Antibody Fv variants against a fungal azaphilone cluster protein domain

The binder covers a mostly helical surface of the target, where leucine, isoleucine and phenylalanine side chains lie among small and polar residues, with a loop near the N-terminus at one edge. The target is the azaphilone pigments biosynthesis cluster protein L N-terminal domain-containing protein from leotiomyceta, and the sequence used here may be a single domain of it. The binder is an antibody Fv of 236 residues. All structures and outcomes here are computed, and none has been checked by experiment.

Target sequence: MAEPVGLASGLLALATFALQSSITLYSTVQSFRDRPKRVRDLIDELEALSGVLGPLTETVSAVHTVDLSALDRPLLRCGHACAEFNQELMKCVSQSGGGLGRPFGGWAKLKYMGDDIDGFRRLLSGYKSTITIALTDANLRVCSATAETI

Starting design: VH: EVQLVESGGGLVQPGRSLRLSCTASGFTFSFAFMSWVRQAPGKGLEWVAEIIRLGYEDHTEYAESVKGRFTISRDDSKSIVYLQMNSLRTEDTALYYCTRRRLSKWLPSGLYALYMDVWGKGTTVTVSS VL: DIQMTQSPSSVSASVGDRVTITCRASQSISILLNWYQQKPGKAPKLLIYAASYLRSGVPSRFSGSGSGTDFTLTISSLQPEDFASYFCQQSLVPPKTFGGGTKVEME

Structure prediction before any mutation:
């Protein structure tokens, strides 16, 4: 009967923040009609990331016997990265007279991050991999505990 | 039962300050995303500010009309959200609601949604000379 | 900022009527739109989230639809307790703006 580490309250908030930030960015990018390949790849990565973060919030809520504190920094950084990229994108939309699904040819305005859209996607892929490994380990520990009680 | 109770409203002159408090009960406060929404007399709803506690730091957002003048904060040990309102203007006159935001369960569409599922009764702030 | 244009601003209707309220966003918000009901002197209450999902306990006469920029709230058969103001809200990005509201009143 190990007490849950005091992780649940802080980690759940971090995971939820990362999920909210990733969903917000996903929805923002999806709002544009003009989606060159690097943008479509980012959308795919954001979908995959949300598919990992969602189950993470459920695992953290339900299972308190596994130490997931290694995720605190990755989750914080992931959430901030998504939120900051979204802010930059919204600035470009504002400058371009955005609205109503207009084509966003202003991907060139993101040239500070233009060739770096792929770099941003790879950064998210790294966070996703870290979180996936942690979730897999947590699930294995839960399954092992259940099997021992059978 | 989930409850949010606002306090600290009152009548003040322009340029003065007020601090609103929102006391939460009936849920795990440390997991909650909290916000303030205001409603001027006879007018619609205006989103004011939100706060998310991220371990030892807070993530905050503000409406442009209040940025630099208002500060949202929270004390999780007391389950209280604050709204510090400085340099008050007559257009800040409103009923101020404290709200809790929630993330939905996984939707069949593959998305999550965010919404304000709990509202307090509000506290009235009147700014007049 | 994303502007939310809600129409009509008011509607007079009788019990049993079908009432339709629309909300338009100045840019696509996907399905990230919420509907709230506010009765006089009371705090708002969530009715619908993610454009079309009813909050638990909300009567099935309420329905929502739309995606992108155009959204609709429908009350299929108005009841006495439905006379209230209704607000849409986009939840994509801060500021999480509300529509101007629609007052549904008894004719």
């Amino acid at each position: 009967m190990a007490e849950p580490v005091g992780l649940a309250s802080g980690l759940l908030a971090l995971a939820t923040f990362a999920l909210q930030s990733s969903i917000t960015l996903y929805s923002t990018v999806q709002s544009f009609r003009d989606r060159p390949k690097r943008v479509r790849d980012l959308i795919d990565e954001l979908e995959a990331l949300s598919g990992v973060l969602g189950p993470l919030t459920e695992t953290v809520s339900a299972v308190h016997t596994v130490d997931l504190s290694a995720l605190d920094r990755p989750l914080l950084r992931c959430g901030h990265a998504c939120a900051e990229f979204n802010q930059e994108l919204m600035k470009c939309v504002s400058q371009s007279g955005g609205g109503l699904g207009r084509p966003f040819g202003g991907w060139a305005k993101l040239k500070y991050m233009g060739d770096d859209i792929d770099g941003f996607r790879r950064l998210l892929s790294g966070y996703k991999s870290t979180i996936t490994i942690a979730l897999t380990d947590a699930n294995l520990r839960v399954c092992s505990a259940t099997a021992e009680t059978i | 039962e989930v409850q949010l109770v606002e306090s600290g409203g009152g009548l003040v002159q322009p340029g003065r300050s007020l601090r609103l408090s929102c006391t939460a009960s009936g849920f795990t406060f440390s997991f909650a995303f909290m916000s303030w929404v205001r409603q001027a007399p006879g007018k619609g709803l205006e989103w004011v500010a939100e706060i998310i506690r991220l371990g030892y730091e807070d993530h905050t957002e503000y409406a442009e009309s209040v940025k630099g003048r208002f500060t949202i904060s929270r004390d999780d040990s007391k389950s209280i959200v604050y709204l510090q309102m400085n340099s008050l203007r007559t257009e800040d006159t409103a009923l101020y609601y404290c709200t809790r935001r929630r993330l939905s369960k996984w939707l069949p569409s593959g998305l999550y949604a965010l919404y304000m599922d709990v509202w307090g009764k509000g506290t009235t702030v009147t700014v007049s000379s | 900022d994303i502007q939310m244009t809600q129409s009509p601003s008011s509607v007079s209707a009788s019990v049993g009527d079908r009432v339709t309220i629309t909300c338009r966003a100045s840019q696509s918000i996907s399905i990230l739109l919420n509907w709230y009901q506010q009765k006089p002197g009371k705090a708002p209450k969530l009715l619908i989230y993610a454009a079309s999902y009813l909050r638990s306990g909300v009567p099935s006469r309420f329905s929502g639809s739309g995606s992108g920029t155009d959204f609709t709230l429908t009350i299929s058969s108005l009841q006495p307790e439905d006379f209230a103001s209704y607000f849409c809200q986009q939840s994509l990005v801060p500021p999480k703006t509300f529509g101007g509201g629609t007052k549904v009143e008894m004719e």

Numbering is sequential along each chain and follows no antibody scheme. Binder residues are labelled heavy or light, and all others belong to the target. Each mutant is built on the reference, the best design so far, and compared with it.

In the starting model, heavy CDR-H1 lies against target S9, L12 and T16, while CDR-H2 covers target L14, F17, L76 and H80. CDR-H3 runs along target T16, L19, Q20 and I23 and reaches G54. Light CDR-L3 meets the same helix further on, at target T24 and S27.

Mutant 1. Light L92K, within CDR-L3, is predicted to disfavor binding to the target. In the reference, the leucine side chain rests on target T24 and S27 while its backbone forms a hydrogen bond to T24. The mutant cannot be placed reliably on the target, so the lysine's contacts are unknown. A flexible, charged side chain is plausibly a poor substitute against these uncharged residues. The starting design remains the reference.

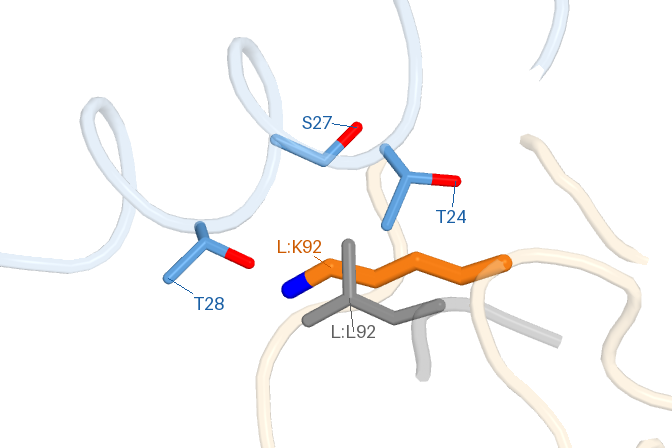
Light L92K beside target T24, S27 and T28, with the old side chain in gray, the new one in orange and the target's residues in blue. Dashes in these pictures mark polar contacts in a single prediction; the text goes by what most predictions agree on, which may be fewer bonds.

Mutant 2. Heavy F31L/R101Q likely disfavors complex formation. Heavy F31, in CDR-H1, lies against target S9 and L12, whereas heavy R101, in CDR-H3, has no consistent partner on the target. One change removes an aromatic ring and the other a positive charge. With no dependable model of the new complex, the loss cannot be assigned to either, and neither is kept.

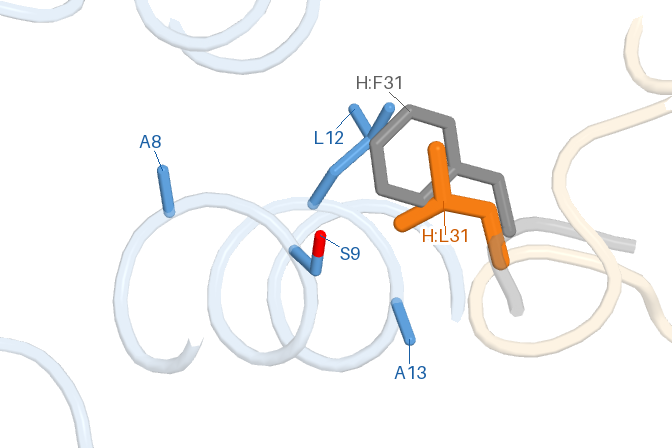
Heavy F31L with target A8, S9, L12 and A13.

Mutant 3. Under heavy L54Y, the predicted affinity of this binder moves downward. This CDR-H2 leucine sits in a hydrophobic patch made of target L14, F17 and L76. Tyrosine brings a larger, rigid ring and a hydroxyl, which may not fit there, although the mutant's placement is too uncertain to show a clash. The reference keeps leucine.

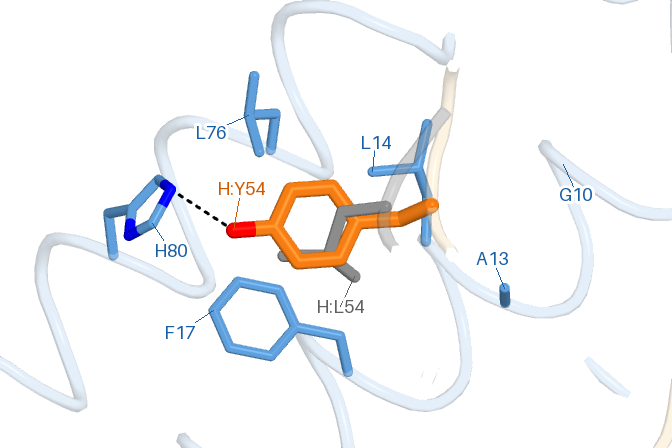
Heavy L54Y among target A13, L14, F17, L76 and H80.

Mutant 4. Introduced into the reference, heavy L54F/light S28Y produces a computed loss in binding to the target. Phenylalanine replaces the leucine that contacts target L14, F17 and L76, and tyrosine replaces a CDR-L1 serine that only grazes target S31 and L100. Both changes add bulk, and no clear binding arrangement emerges. Either could be responsible, and both are dropped.

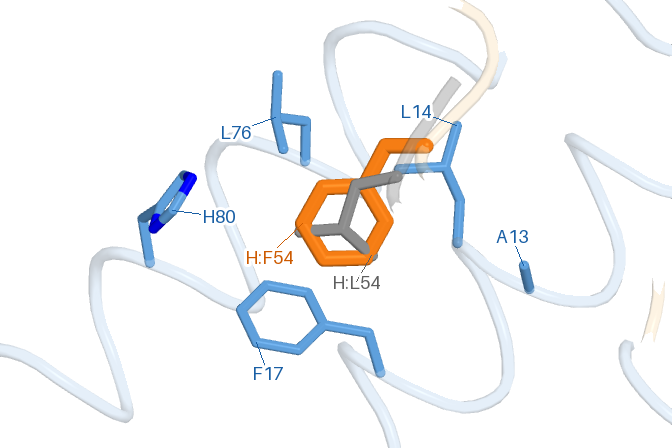
Heavy L54F with target A13, L14, F17, L76 and H80.

Mutant 5. With heavy L54I/H59M, binding to the target is expected to decrease relative to the reference. Both original CDR-H2 residues lean on target F17, and heavy L54 also reaches L14 and L76. Isoleucine moves the side-chain branch next to the backbone, while methionine replaces a flat ring with a flexible chain. Together they may loosen the fit around target F17, but the new contacts cannot be read with confidence. The reference stands.

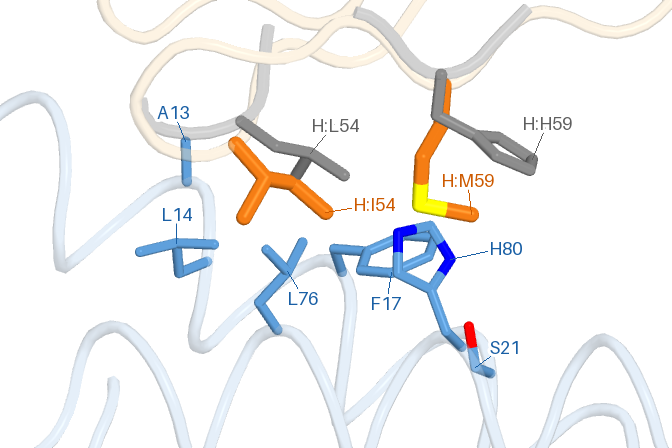
Heavy L54I/H59M laid onto the reference pose, near target L14, F17, S21 and L76.

Mutant 6. Owing to heavy L54F alone, the modelled complex weakens. The leucine's packing against target L14, F17 and L76 gives way to an uncertain pose, so this change is unfavorable even without light S28Y. Because phenylalanine and tyrosine both lose ground, the size or shape of the ring is a likelier cause than tyrosine's hydroxyl. Leucine stays.

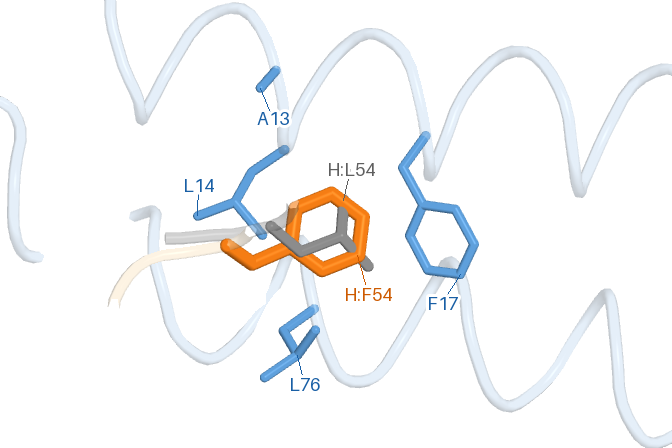
Heavy L54F beside target A13, L14, F17 and L76.

Mutant 7. Light L92F/V93I, within CDR-L3, is predicted to disfavor binding. In the reference, light L92 touches target T24 and S27 and makes its backbone hydrogen bond to T24, while light V93 just brushes T24 and N86. Enlarging two neighbors may crowd the loop against the helix, though there is no trustworthy pose to confirm this or to separate the changes. Neither is carried forward.

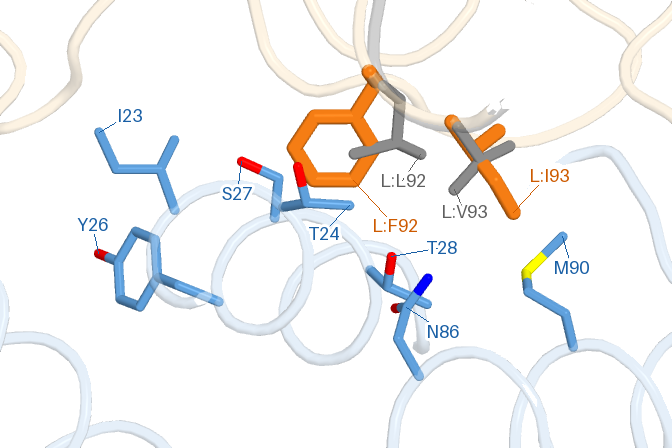
Light L92F/V93I laid onto the reference pose, near target T24, S27, T28 and N86.

Mutant 8. Heavy W106R likely favors complex formation. The CDR-H3 tryptophan makes no lasting contact with the target, whereas the arginine comes just within reach of target E58. A positive charge near that carboxylate may provide some attraction, and arginine tolerates solvent better than a large, unpartnered ring. The contact is marginal, however, and does not establish a salt bridge. This mutant becomes the reference.

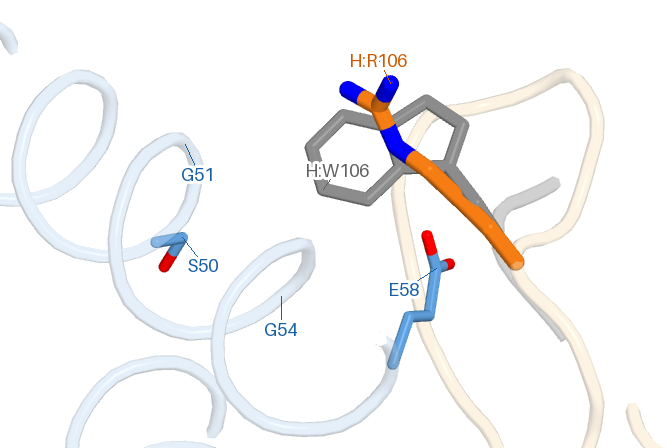
Heavy W106R with target S50, G51, G54 and E58.

Mutant 9. Under heavy I52V/L54I, the computed affinity moves downward. In the current reference, heavy I52 skims target A13 and F17, and its CDR-H2 neighbor heavy L54 nestles against A13, L14, F17 and L76. The mutant has no well-defined position on the target. Both changes preserve hydrophobicity, which suggests that shape matters here too. Heavy L54I again appears in an unfavorable pair, but its own effect is not isolated. The reference is unchanged.

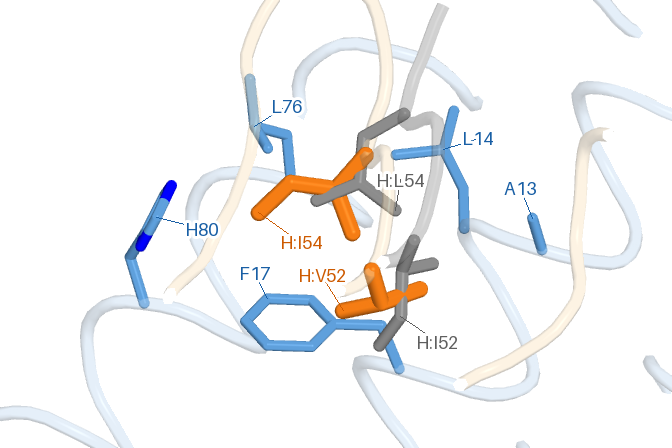
Heavy I52V/L54I among target A13, L14, F17, L76 and H80.

Mutant 10. Introduced into the reference, heavy E57Q/light V93L produces a predicted loss in binding. Heavy E57, in CDR-H2, contacts target L76 and forms a hydrogen bond to H80, whereas glutamine loses the bond and only grazes L76. In CDR-L3, the valine's packing against target T24 becomes a set of glancing leucine contacts with T24, T28 and N86. Elsewhere, heavy L111 gains contact with target Y26 and light S28 with target S31, but heavy Y112 loses a hydrogen bond to target E58. The lost interactions may outweigh the new packing, though each change's share is unknown. Both are set aside.

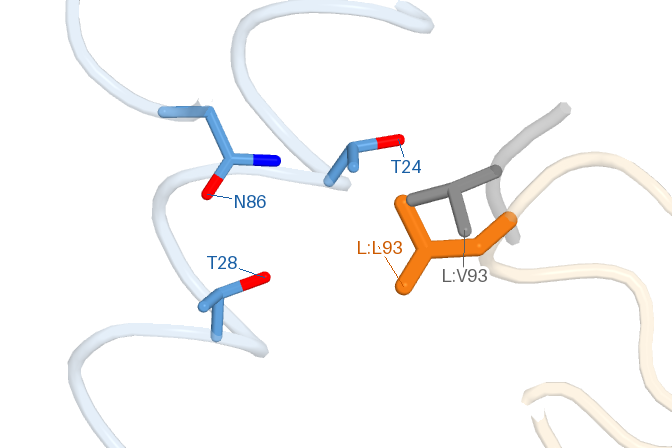
Light V93L beside target T24, T28 and N86.

Mutant 11. With heavy F33W, binding is expected to decrease relative to the reference. This CDR-H1 phenylalanine lies on target A13 and T16, whose short side chains let a ring approach the helix closely. The larger indole may not fit that space, although the prediction leaves its position unresolved. Phenylalanine is retained.

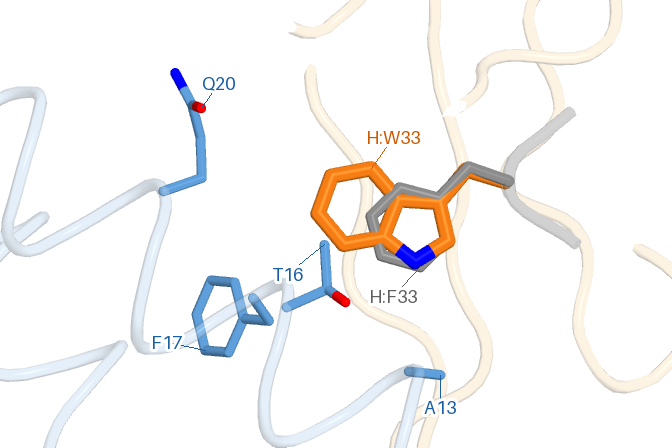
Heavy F33W with target A13, T16, F17 and Q20.

Mutant 12. Owing to heavy I52Y, the modelled complex weakens sharply. The CDR-H2 isoleucine makes only faint contact with target A13 and F17, and the mutant yields no reliable pose, so the contacts alone do not explain so large a drop. Tyrosine may crowd the target helix or distort the loop that presents heavy L54. The change is not kept.

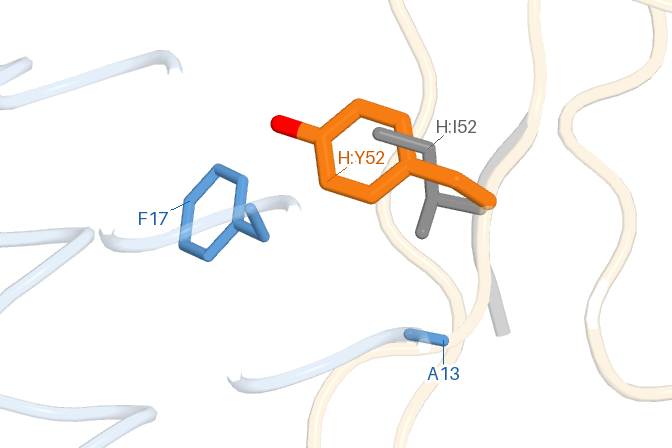
Heavy I52Y laid onto the reference pose, beside target A13 and F17.

Mutant 13. Heavy F31D, within CDR-H1, is predicted to favor binding by a large margin. Phenylalanine rests on target S9 and L12, and aspartate keeps only the L12 contact. New packing appears elsewhere, between heavy F33 and target F17, heavy L103 and target L19, and heavy L111 and target Y26. A short, polar side chain may let the heavy chain settle more closely along the helix. Its negative charge may also suit the point where the target loop enters that helix, since the first turn of a helix exposes backbone NH groups. This mutant, which also carries heavy W106R, becomes the reference.

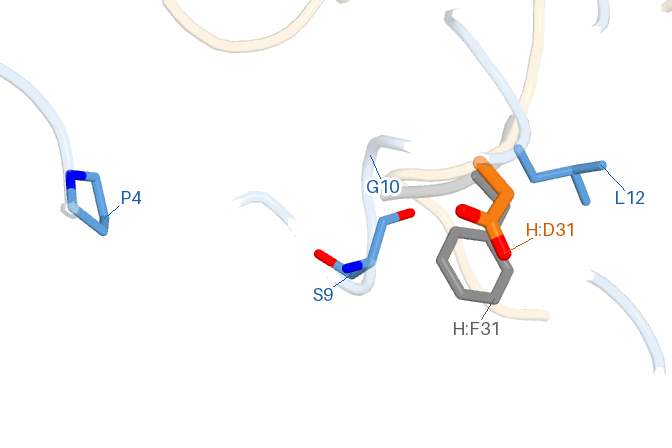
Heavy F31D with target P4, S9, G10 and L12.

Mutant 14. Light L92G likely disfavors complex formation. Glycine preserves the CDR-L3 backbone hydrogen bond to target T24 but has no side chain to rest against it. Heavy L103 also loses contact with target T16, and heavy L111 and heavy Y112 both part from target I23, although heavy D31 gains contact with target S9. The leucine therefore seems to help seat CDR-H3, a role that the backbone bond alone does not fill. It stays in the reference.

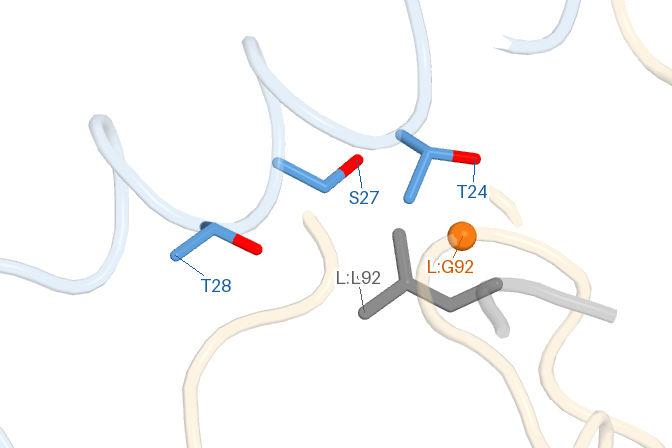
Light L92G beside target T24, S27 and T28.

Mutant 15. Under heavy Y56F, the predicted affinity hardly moves. This CDR-H2 tyrosine touches target E3 and R73 and forms a hydrogen bond to R73. Phenylalanine keeps only the packing against R73, and heavy L111 loses contact with target I23. The hydroxyl appears to contribute little, perhaps because water can replace it as a partner for the arginine. With no gain, the reference keeps tyrosine.

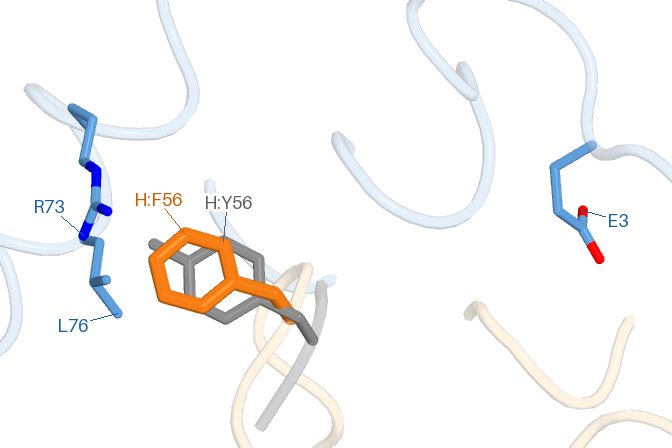
Heavy Y56F with target E3, R73 and L76.

Mutant 16. Introduced into the reference, heavy S30R/light K96F produces a computed gain in binding. In CDR-H1, arginine keeps the serine's contact with target S9 and adds a hydrogen bond to it. In CDR-L3, lysine and phenylalanine alike only brush target Q20. The new bond is the visible difference, but replacing a charge with a ring near the junction of the heavy and light chains could also help, so neither change takes the credit alone. Both are carried forward.

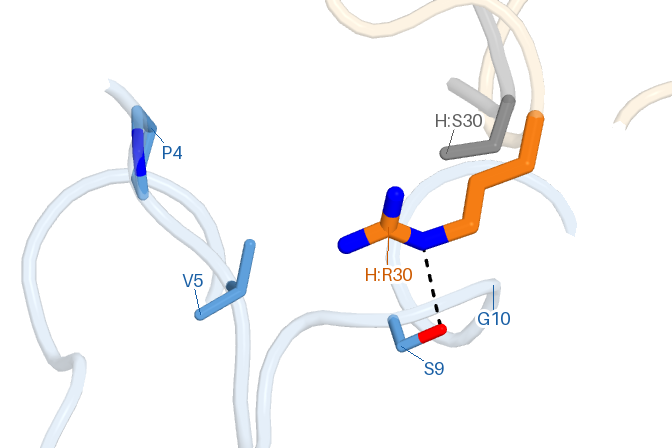
Heavy S30R with target P4, V5, S9 and G10.

The best design overall is mutant 16, which carries heavy S30R/F31D/W106R and light K96F. It is predicted to bind far better than the starting design, and its interface is modelled with confidence.

Final design: VH: EVQLVESGGGLVQPGRSLRLSCTASGFTFRDAFMSWVRQAPGKGLEWVAEIIRLGYEDHTEYAESVKGRFTISRDDSKSIVYLQMNSLRTEDTALYYCTRRRLSKRLPSGLYALYMDVWGKGTTVTVSS VL: DIQMTQSPSSVSASVGDRVTITCRASQSISILLNWYQQKPGKAPKLLIYAASYLRSGVPSRFSGSGSGTDFTLTISSLQPEDFASYFCQQSLVPPFTFGGGTKVEME

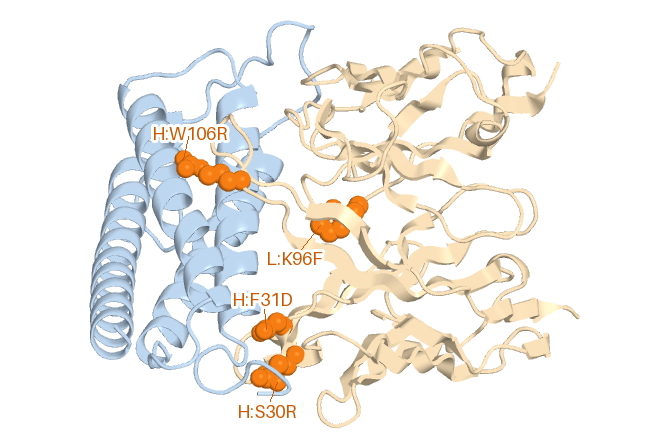
The whole final complex, with the target in pale blue, the binder in pale orange and the side chains that differ from the start as orange spheres.

For this target, the predictions favor closely fitted hydrophobic side chains along the helix and polar ones at the edges. In the final model, heavy F33, heavy L54 and heavy H59 surround target F17. Heavy L103, heavy L111, heavy Y112 and heavy L114 cover the stretch from target T16 to Y26, joined by light L32 at target I23 and light L92 at target T24. Among the residues tried, leucine is preferred at heavy 54 and light 92, phenylalanine at heavy 33 and isoleucine at heavy 52.

The clearest polar preference is for aspartate at heavy 31, which in the final model forms a hydrogen bond to the backbone of target G10. Arginine is favored at heavy 106, near target E58, and at heavy 30, beside target S9, where it is tested only together with light F96. Hydrogen bonds from heavy E57 to target H80 and from heavy R101 to target Q20 also look worth preserving. The predictions argue against aromatic rings at heavy 52 or 54, a larger ring at heavy 33, and lysine or glycine at light 92.